The starting design was a 118-residue nanobody (VHH), modelled against a phage tail assembly chaperone protein from an uncultured Caudovirales phage. Its CDR1, CDR2 and part of its framework lay against a helical, largely nonpolar surface, while CDR3 ran alongside a neighbouring strand. All structures, and every gain, loss or lack of change described here, were computed rather than measured.

Target sequence: MAIVYLEDGRLADQFVMGSEPYVLSDSLVMQPEDYALLTPEAIAAMKQARYDNWYAFITAPRPDPLPEDVSAGLPSEESSVVEV

Starting binder sequence: QVQLVESGGGLVQPGGSLRLSCVASGFTSSFYIDNWFRQAPGKEREFVAGVFNIADIPYYADSVKGRFTVSRDDAKNTVYLQMNSLKPEDTGVYYCKRVDFSRGLSLWGQGTQVTVSS

This is the structural model for those sequences.
């Protein structure tokens, strides 16, 4: 898990959840000042909700559009080369 | 058009109660946080309370814990702030802010005035 900053100043909290074959790589994206207000409990729950929603989608008989379209929320590709 | 509209402010005596509402319209995001902020004249806007929309996990500034409660009504796309045991230092304009934490976009409401005075 890694926290990175985008060029426009947004924060991306990158995380990986699950175990093979059901592993999600995703990010929580917001302004740094908004992230700073969150409790650790809230952050953990937000990540879990993202995973649970994704898991339900990929295991459903008729999938909706994939949450895995990380381009929609993605700083993670930019940050994959920068480790902190 | 995406909007947040606060209501429920007013003049109340110390020890009184008010319930603020923030109605959201035009939002399509599934993952967001609703935060309440307040601002007294000449001071910086300060955080009051927030809630995560899916897990219903609230969080509060220390100055309001035990007195204020944040809640949601998904059917009305509304977030509430129940303010009890109000004090003069709670006076200010109260704003709701919604943060889409997939894209990091956010929006402020226009604010509603709360005045706690005898």
């Amino acid at each position: 898990m890694a926290i990175v900053y985008l060029e426009d100043g947004r924060l991306a909290d990158q995380f990986v959840m699950g175990s093979e074959p059901y592993v999600l790589s995703d990010s929580l994206v917001m302004q740094p000042e908004d992230y700073a207000l969150l409790t650790p409990e809230a952050i953990a729950a937000m990540k879990q909700a993202r995973y649970d929603n994704w898991y339900a989608f990929i295991t459903a008989p008729r999938p909706d559009p994939l949450p895995e379209d990380v381009s929609a929320g993605l700083p993670s590709e930019e940050s994959s080369v920068v480790e902190v | 058009q995406v909007q947040l509209v606060e209501s429920g402010g007013g003049l109340v005596q110390p020890g009184g109660s008010l319930r603020l509402s923030c109605v959201a319209s035009g939002f399509t995001s599934s993952f967001y946080i609703d935060n309440w902020f307040r601002q007294a004249p000449g001071k910086e806007r300060e955080f009051v309370a927030g809630v995560f929309n899916i897990a219903d996990i609230p969080y509060y500034a220390d100055s309001v814990k035990g007195r204020f409660t944040v809640s949601r009504d998904d059917a009305k796309n509304t977030v509430y702030l129940q303010m009890n045991s109000l004090k003069p230092e709670d006076t200010g304009v109260y704003y709701c802010k919604r943060v889409d934490f997939s894209r990091g976009l956010s929006l402020w409401g226009q604010g509603t005035q709360v005045t706690v005075s005898s």

Residues are numbered sequentially along each chain, not by an antibody scheme. In CDR1, F31 rested against target A49, R50 and N53, and I33 against target M30, L38 and M46. Framework residues F37 and F47 met target L37, while F52, I54, I57 and Y59 of CDR2 covered the target from L37 to A49. In CDR3, K97 formed a salt bridge with target D34, and F101 and G104 made backbone hydrogen bonds with the target strand at V29. Binder S102 and R103 added hydrogen bonds to target R50 and R10, respectively. Each mutant was made from the baseline, the best design up to that point, and compared with it.

The first mutant combined F31W, I33L and G104S, altering the CDR1 contacts with target M30, L38, M46, A49, R50 and N53 and the glycine that bonded to target V29. Together these were predicted to make the nanobody a much looser binder, and the baseline was kept. No reliable binding geometry emerged. A larger ring, a differently branched chain or a side chain added beside the strand could each have disturbed the fit, but their effects could not be separated.

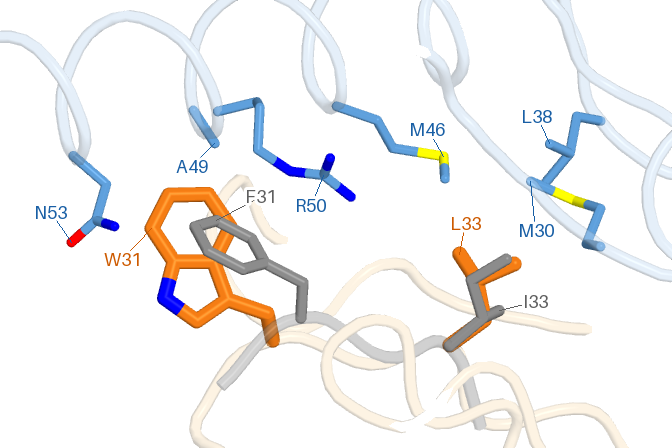
F31W and I33L near target M30, L38, M46, A49, R50 and N53, with old side chains in gray, new ones in orange and target residues in blue. Dashes in these pictures mark polar contacts in a single prediction; the text follows the consensus of the predictions, so the two can differ.

Y59H replaced a CDR2 tyrosine that lay against target L37 and L38. Predicted affinity following this substitution was lower, so Y59 stayed. The mutant could not be placed on the target with confidence. Histidine is smaller and more polar than tyrosine, and probably made a poorer cover for the leucines.

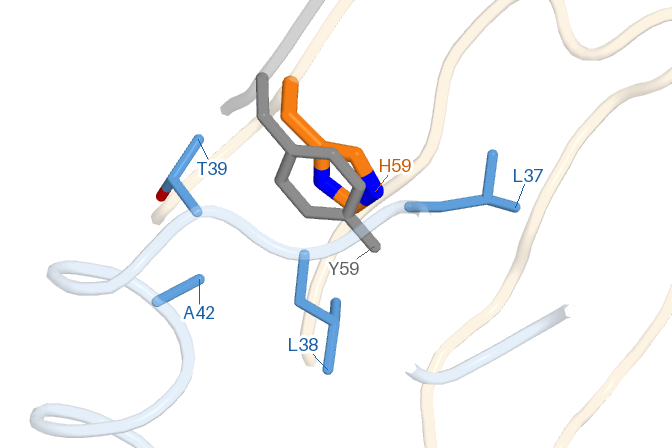
Y59H beside target L37, L38, T39 and A42.

F31I exchanged the ring resting on target A49, R50 and N53 for a branched aliphatic chain. The change seemed to hurt modelled binding severely and was discarded. The position of the binder became uncertain. Hydrophobicity alone was evidently insufficient here, perhaps because a flat phenyl ring can lie along an arginine side chain in a way that isoleucine cannot.

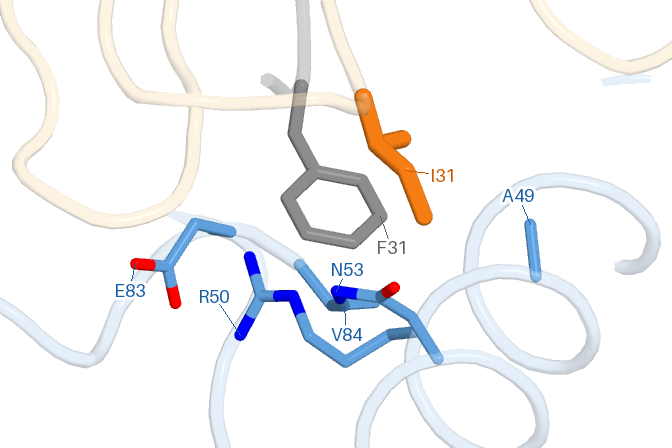
F31I with target A49, R50, N53, E83 and V84.

F52I made the same exchange in CDR2, where the phenylalanine contacted target A45, M46 and A49. With it introduced, computed affinity rose, and this mutant became the baseline. I52 kept the contact with target M46 and reached A42 in place of A45 and A49, while binder F101 lost contact with target M30. The compact side chain may have settled more comfortably against this alanine-rich helix face, although the contacts did not show a clear advantage.

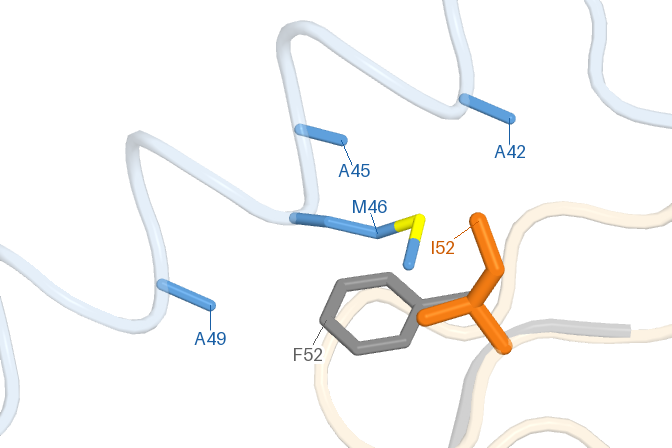
F52I against target A42, A45, M46 and A49.

K97Y altered the CDR3 lysine that formed the salt bridge with target D34. It likely made the nanobody a far looser binder and was not retained. The model no longer gave a dependable complex. Tyrosine cannot balance the charge of an aspartate, so loss of the ion pair was the simplest explanation, though the bulk of the ring may have contributed.

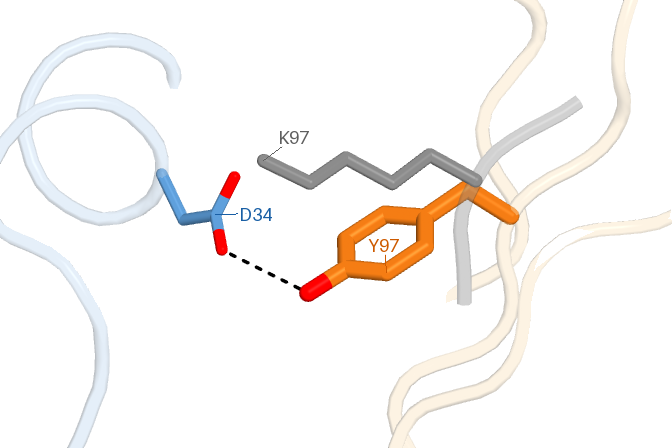
K97Y near target D34.

F101V shortened a CDR3 side chain that touched target L28, M46 and R50, at a position whose backbone bonded to target V29 and R50. Predicted affinity turned out essentially unchanged, and the baseline stood. V101 preserved those hydrogen bonds and contacted target M30 and M46. Binder I33, I52 and I57 also gained contacts with target M30, A45 and E41, respectively, which may have offset the loss of the ring.

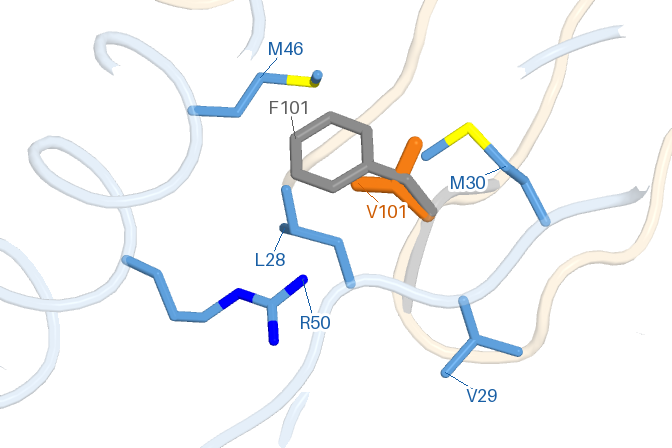
F101V among target L28, V29, M30, M46 and R50.

I54F, F101Y and R103G were tested together. I54 had contacted target A49, F101 had lain among target L28, M46 and R50, and the R103 backbone had bonded to target R10. The combination appeared to hurt predicted binding and was dropped. F54 and G103 maintained the earlier interactions, and Y101 gained target M30 but lost its contact and hydrogen bond with R50. Binder G104 also lost its bond to target V29, and Y59 its contact with target L37. This suggested a shift in how the loops sat, which could not be assigned to any one substitution.

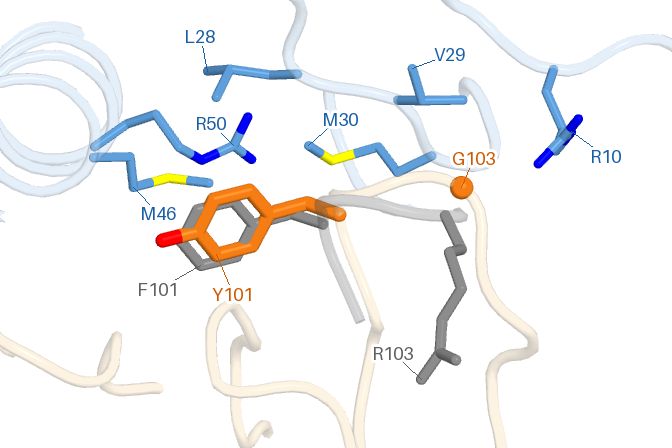
F101Y and R103G with target R10, L28, V29, M30, M46 and R50.

Another mutant carried I33L, D100H and F101S. In the baseline, I33 met target L38 and M46, D100 only grazed target V29, and F101 supplied nonpolar contact with target L28, M46 and R50. With these substitutions, modelled affinity fell sharply, and none was kept. L33 and H100 made much the same contacts as their predecessors. S101 retained the backbone bonds and added a hydrogen bond to target R50, but gave up the nonpolar packing. Leaving that hydrophobic patch uncovered was a plausible cause, although the other changes may have shared the responsibility.

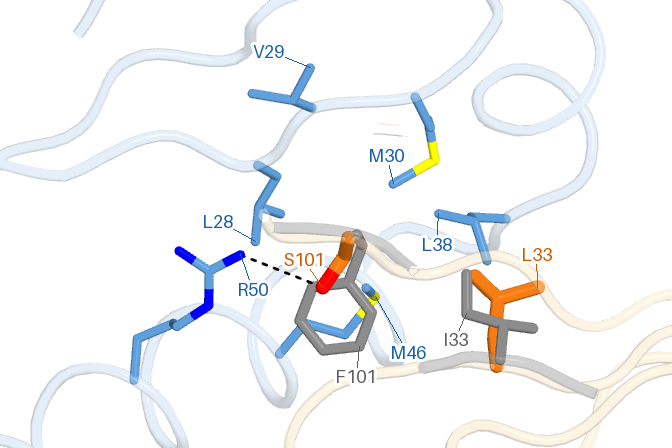
F101S and I33L near target L28, V29, M30, L38, M46 and R50.

V99T placed a hydroxyl on a CDR3 residue that had rested against target D34. It was expected to make the binder looser than the baseline, so valine remained. T99 formed a hydrogen bond to target D34, and binder I33 gained contact with target M30. Since threonine and valine are similar in shape, the new bond probably failed to repay the cost of removing a polar group from water.

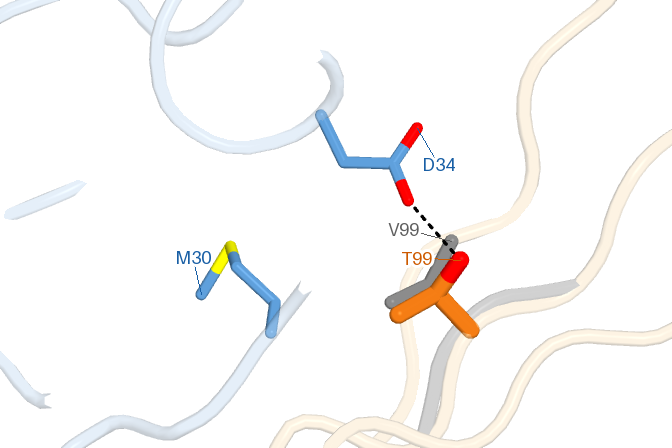
V99T beside target M30 and D34.

L105T changed a CDR3 leucine that had no persistent contact with the target. Computed affinity following the substitution was higher, and the mutant became the baseline, now carrying F52I and L105T. T105 made no persistent contact either, so the interface did not explain the gain. An indirect effect on the conformation of CDR3 was possible.

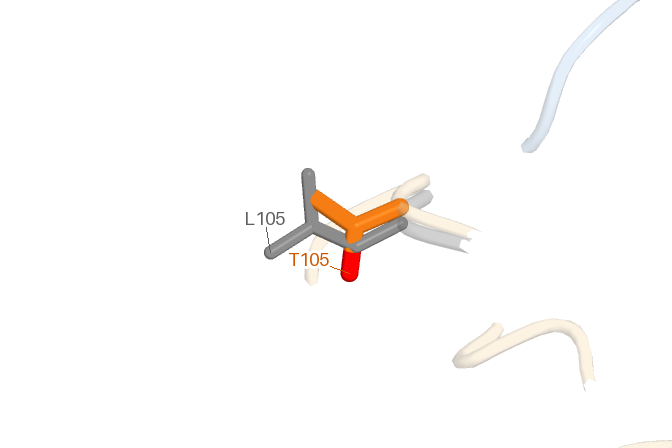
L105T, with no target residue close enough to be drawn.

I54M, F101Y and G104V together altered the residue on target A49, the ring among target L28, M46 and R50, and the glycine bonded to target V29. These changes seemed to hurt predicted binding greatly and were set aside. No trustworthy arrangement of the complex was obtained. Both Y101 and a side chain at binder position 104 had appeared in earlier unfavorable combinations, so either could have disrupted the strand pairing, and a role for M54 was not excluded.

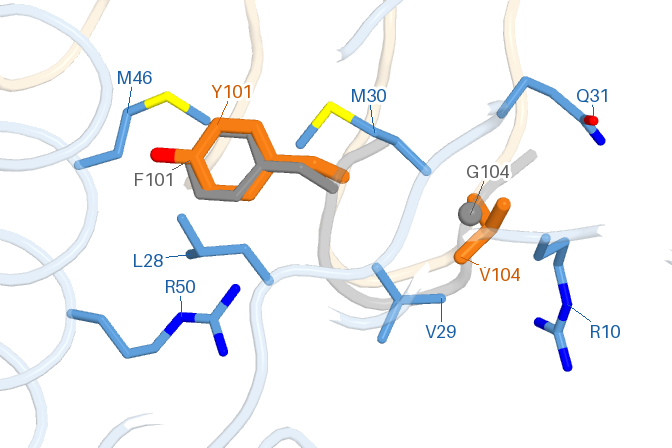
F101Y and G104V near target R10, L28, V29, M30, M46 and R50.

The reversion I52F was combined with A55G and P58T, all in CDR2. I52 had contacted target A42 and M46, A55 had brushed target A45, and P58 had no regular partner. With these introduced, predicted affinity held about steady, and the baseline was unchanged. F52 returned to target A45, M46 and A49, while G55 and T58 made no lasting contact. Binder I57 and Y59 gained target A42 and F31 regained target A49, but I33 lost target L38. The earlier advantage of isoleucine therefore seemed to depend on the surrounding sequence.

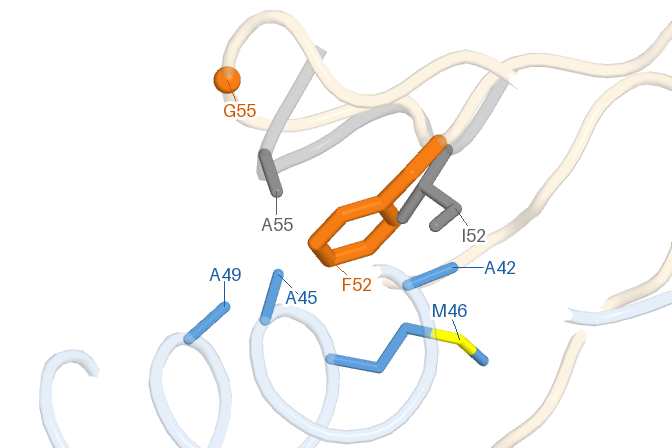
I52F and A55G alongside target A42, A45, M46 and A49.

F31Y, N35F and G104Y introduced aromatic side chains in CDR1 and CDR3. F31 had lain against target R50 and N53, N35 had made marginal contact with target L37, and G104 had bonded to target V29. The set likely made the nanobody a much looser binder and was rejected. Its placement on the target was unresolved. Crowding was a reasonable inference, since every substitution added bulk, but no individual cause was isolated.

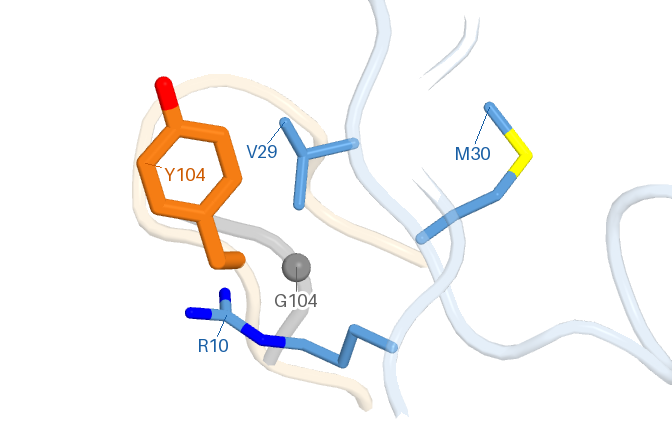
G104Y near target R10, V29 and M30.

F101V was tested again, now in the baseline containing T105, where the ring still touched target L28, M46 and R50. Modelled affinity again turned out about the same, and the substitution was not adopted. V101 kept the backbone bonds to target V29 and R50 and contacted target M30. Binder F31, I33 and I52 gained target A49, M30 and A45, respectively. As before, a smaller hydrophobic residue appeared sufficient when neighbouring side chains could make up the packing.

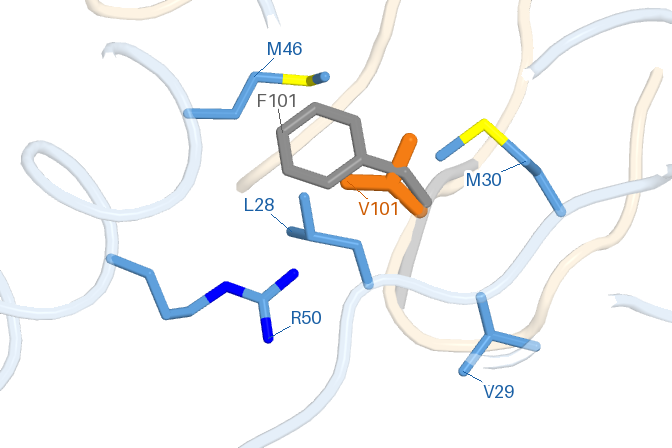
F101V in the T105 background, with target L28, V29, M30, M46 and R50.

F101V was then combined with S30N and I54A. S30 in CDR1 had no stable target contact, I54 lay on target A49, and F101 sat among target L28, M46 and R50. The combination seemed to help predicted binding and became the baseline. N30 remained without a stable partner, A54 only skimmed target A45, M46 and A49, and V101 contacted target M30 and M46 with its backbone bonds intact. Binder F31 gained target A49, and I57 gained target A42. Because F101V alone had been neutral, the gain probably required at least one of the other substitutions. Less bulk at position 54 may have let the loops settle against the helix, but this was not tested separately.

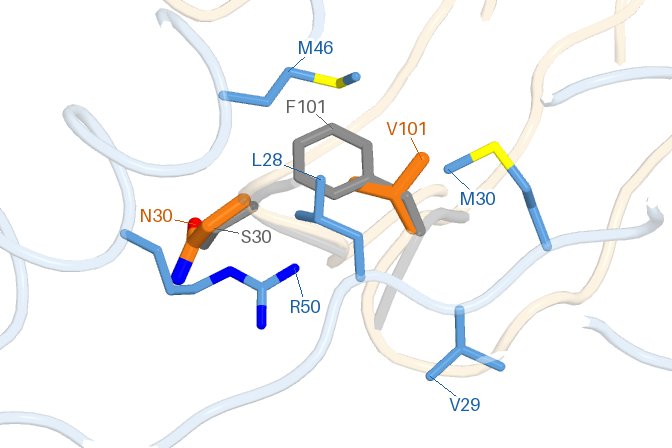
F101V and S30N, shown with target L28, V29, M30, M46 and R50.

G104F added a large side chain to the glycine whose backbone bonded to target V29. With it introduced, computed affinity fell steeply, so glycine was retained. F104 contacted target R10 and V29, but the backbone bonds to V29 from binder positions 101 and 104 were both lost. Binder F31 moved from target A49 and N53 toward L28 and M46, and I33 gained target M30. The ring apparently displaced CDR3 from the strand. Together with the earlier serine, valine and tyrosine mutants, this suggested that the pairing needed the small size or backbone flexibility of glycine.

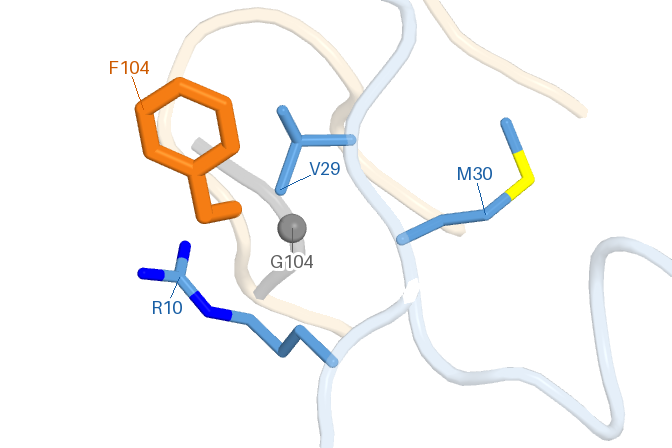
G104F beside target R10, V29 and M30.

D100G, V101A and S102I changed consecutive CDR3 residues. D100 had lightly touched target V29, V101 had contacted target M30 and M46, and S102 had hydrogen bonded to target R50. They were predicted to make the binder far looser and were not carried forward. The model could not settle on a bound position. A more flexible loop, reduced nonpolar contact and removal of the serine hydroxyl could all have contributed.

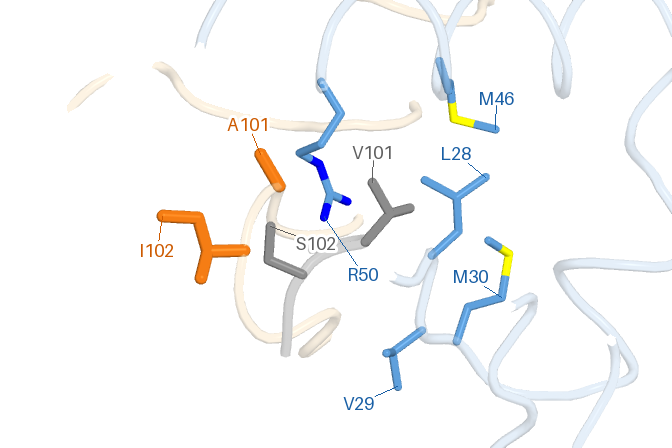
V101A and S102I laid onto the earlier design's pose, with target L28, V29, M30, M46 and R50.

The best design overall carried S30N, F52I, I54A, F101V and L105T. It was predicted to bind far better than the starting design, and its interface was modelled with confidence.

Final binder sequence: QVQLVESGGGLVQPGGSLRLSCVASGFTSNFYIDNWFRQAPGKEREFVAGVINAADIPYYADSVKGRFTVSRDDAKNTVYLQMNSLKPEDTGVYYCKRVDVSRGTSLWGQGTQVTVSS

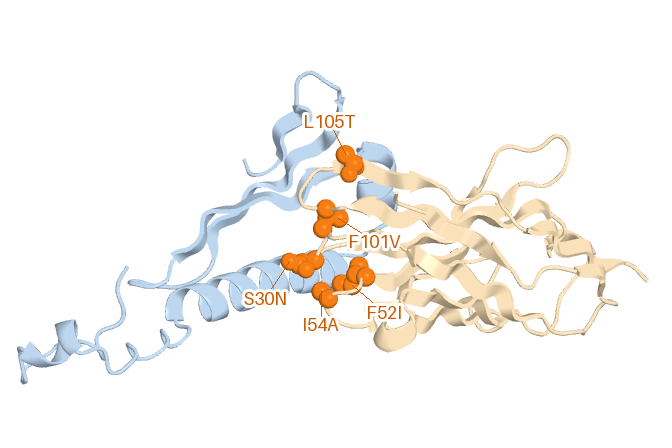
The whole final complex, with the target in pale blue, the binder in pale orange and the side chains that differ from the start as orange spheres.

For this target, the predictions favored a binder that paired its CDR3 backbone with the strand at target V29 while covering the adjacent helical surface with nonpolar side chains. The clearest preferences in the binder were glycine at 104, phenylalanine at 31 against target A49, R50 and N53, lysine at 97 and valine at 99 beside target D34, and tyrosine at 59 over target L37 and L38. Binder I33, F37, F47 and I57 completed the nonpolar surface and S102 bonded to target R50, although none was varied alone. Around target A42 to A49 and M30, compact side chains sufficed: isoleucine at binder position 52, alanine at 54 and valine at 101, where phenylalanine served about equally well. Threonine was preferred to leucine at 105, away from the interface. The predictions argued against adding a side chain at 104, replacing the ring at 31, removing the charge at 97, or trading nonpolar contact for polar groups at 59, 99 and possibly 101, even when a new hydrogen bond formed.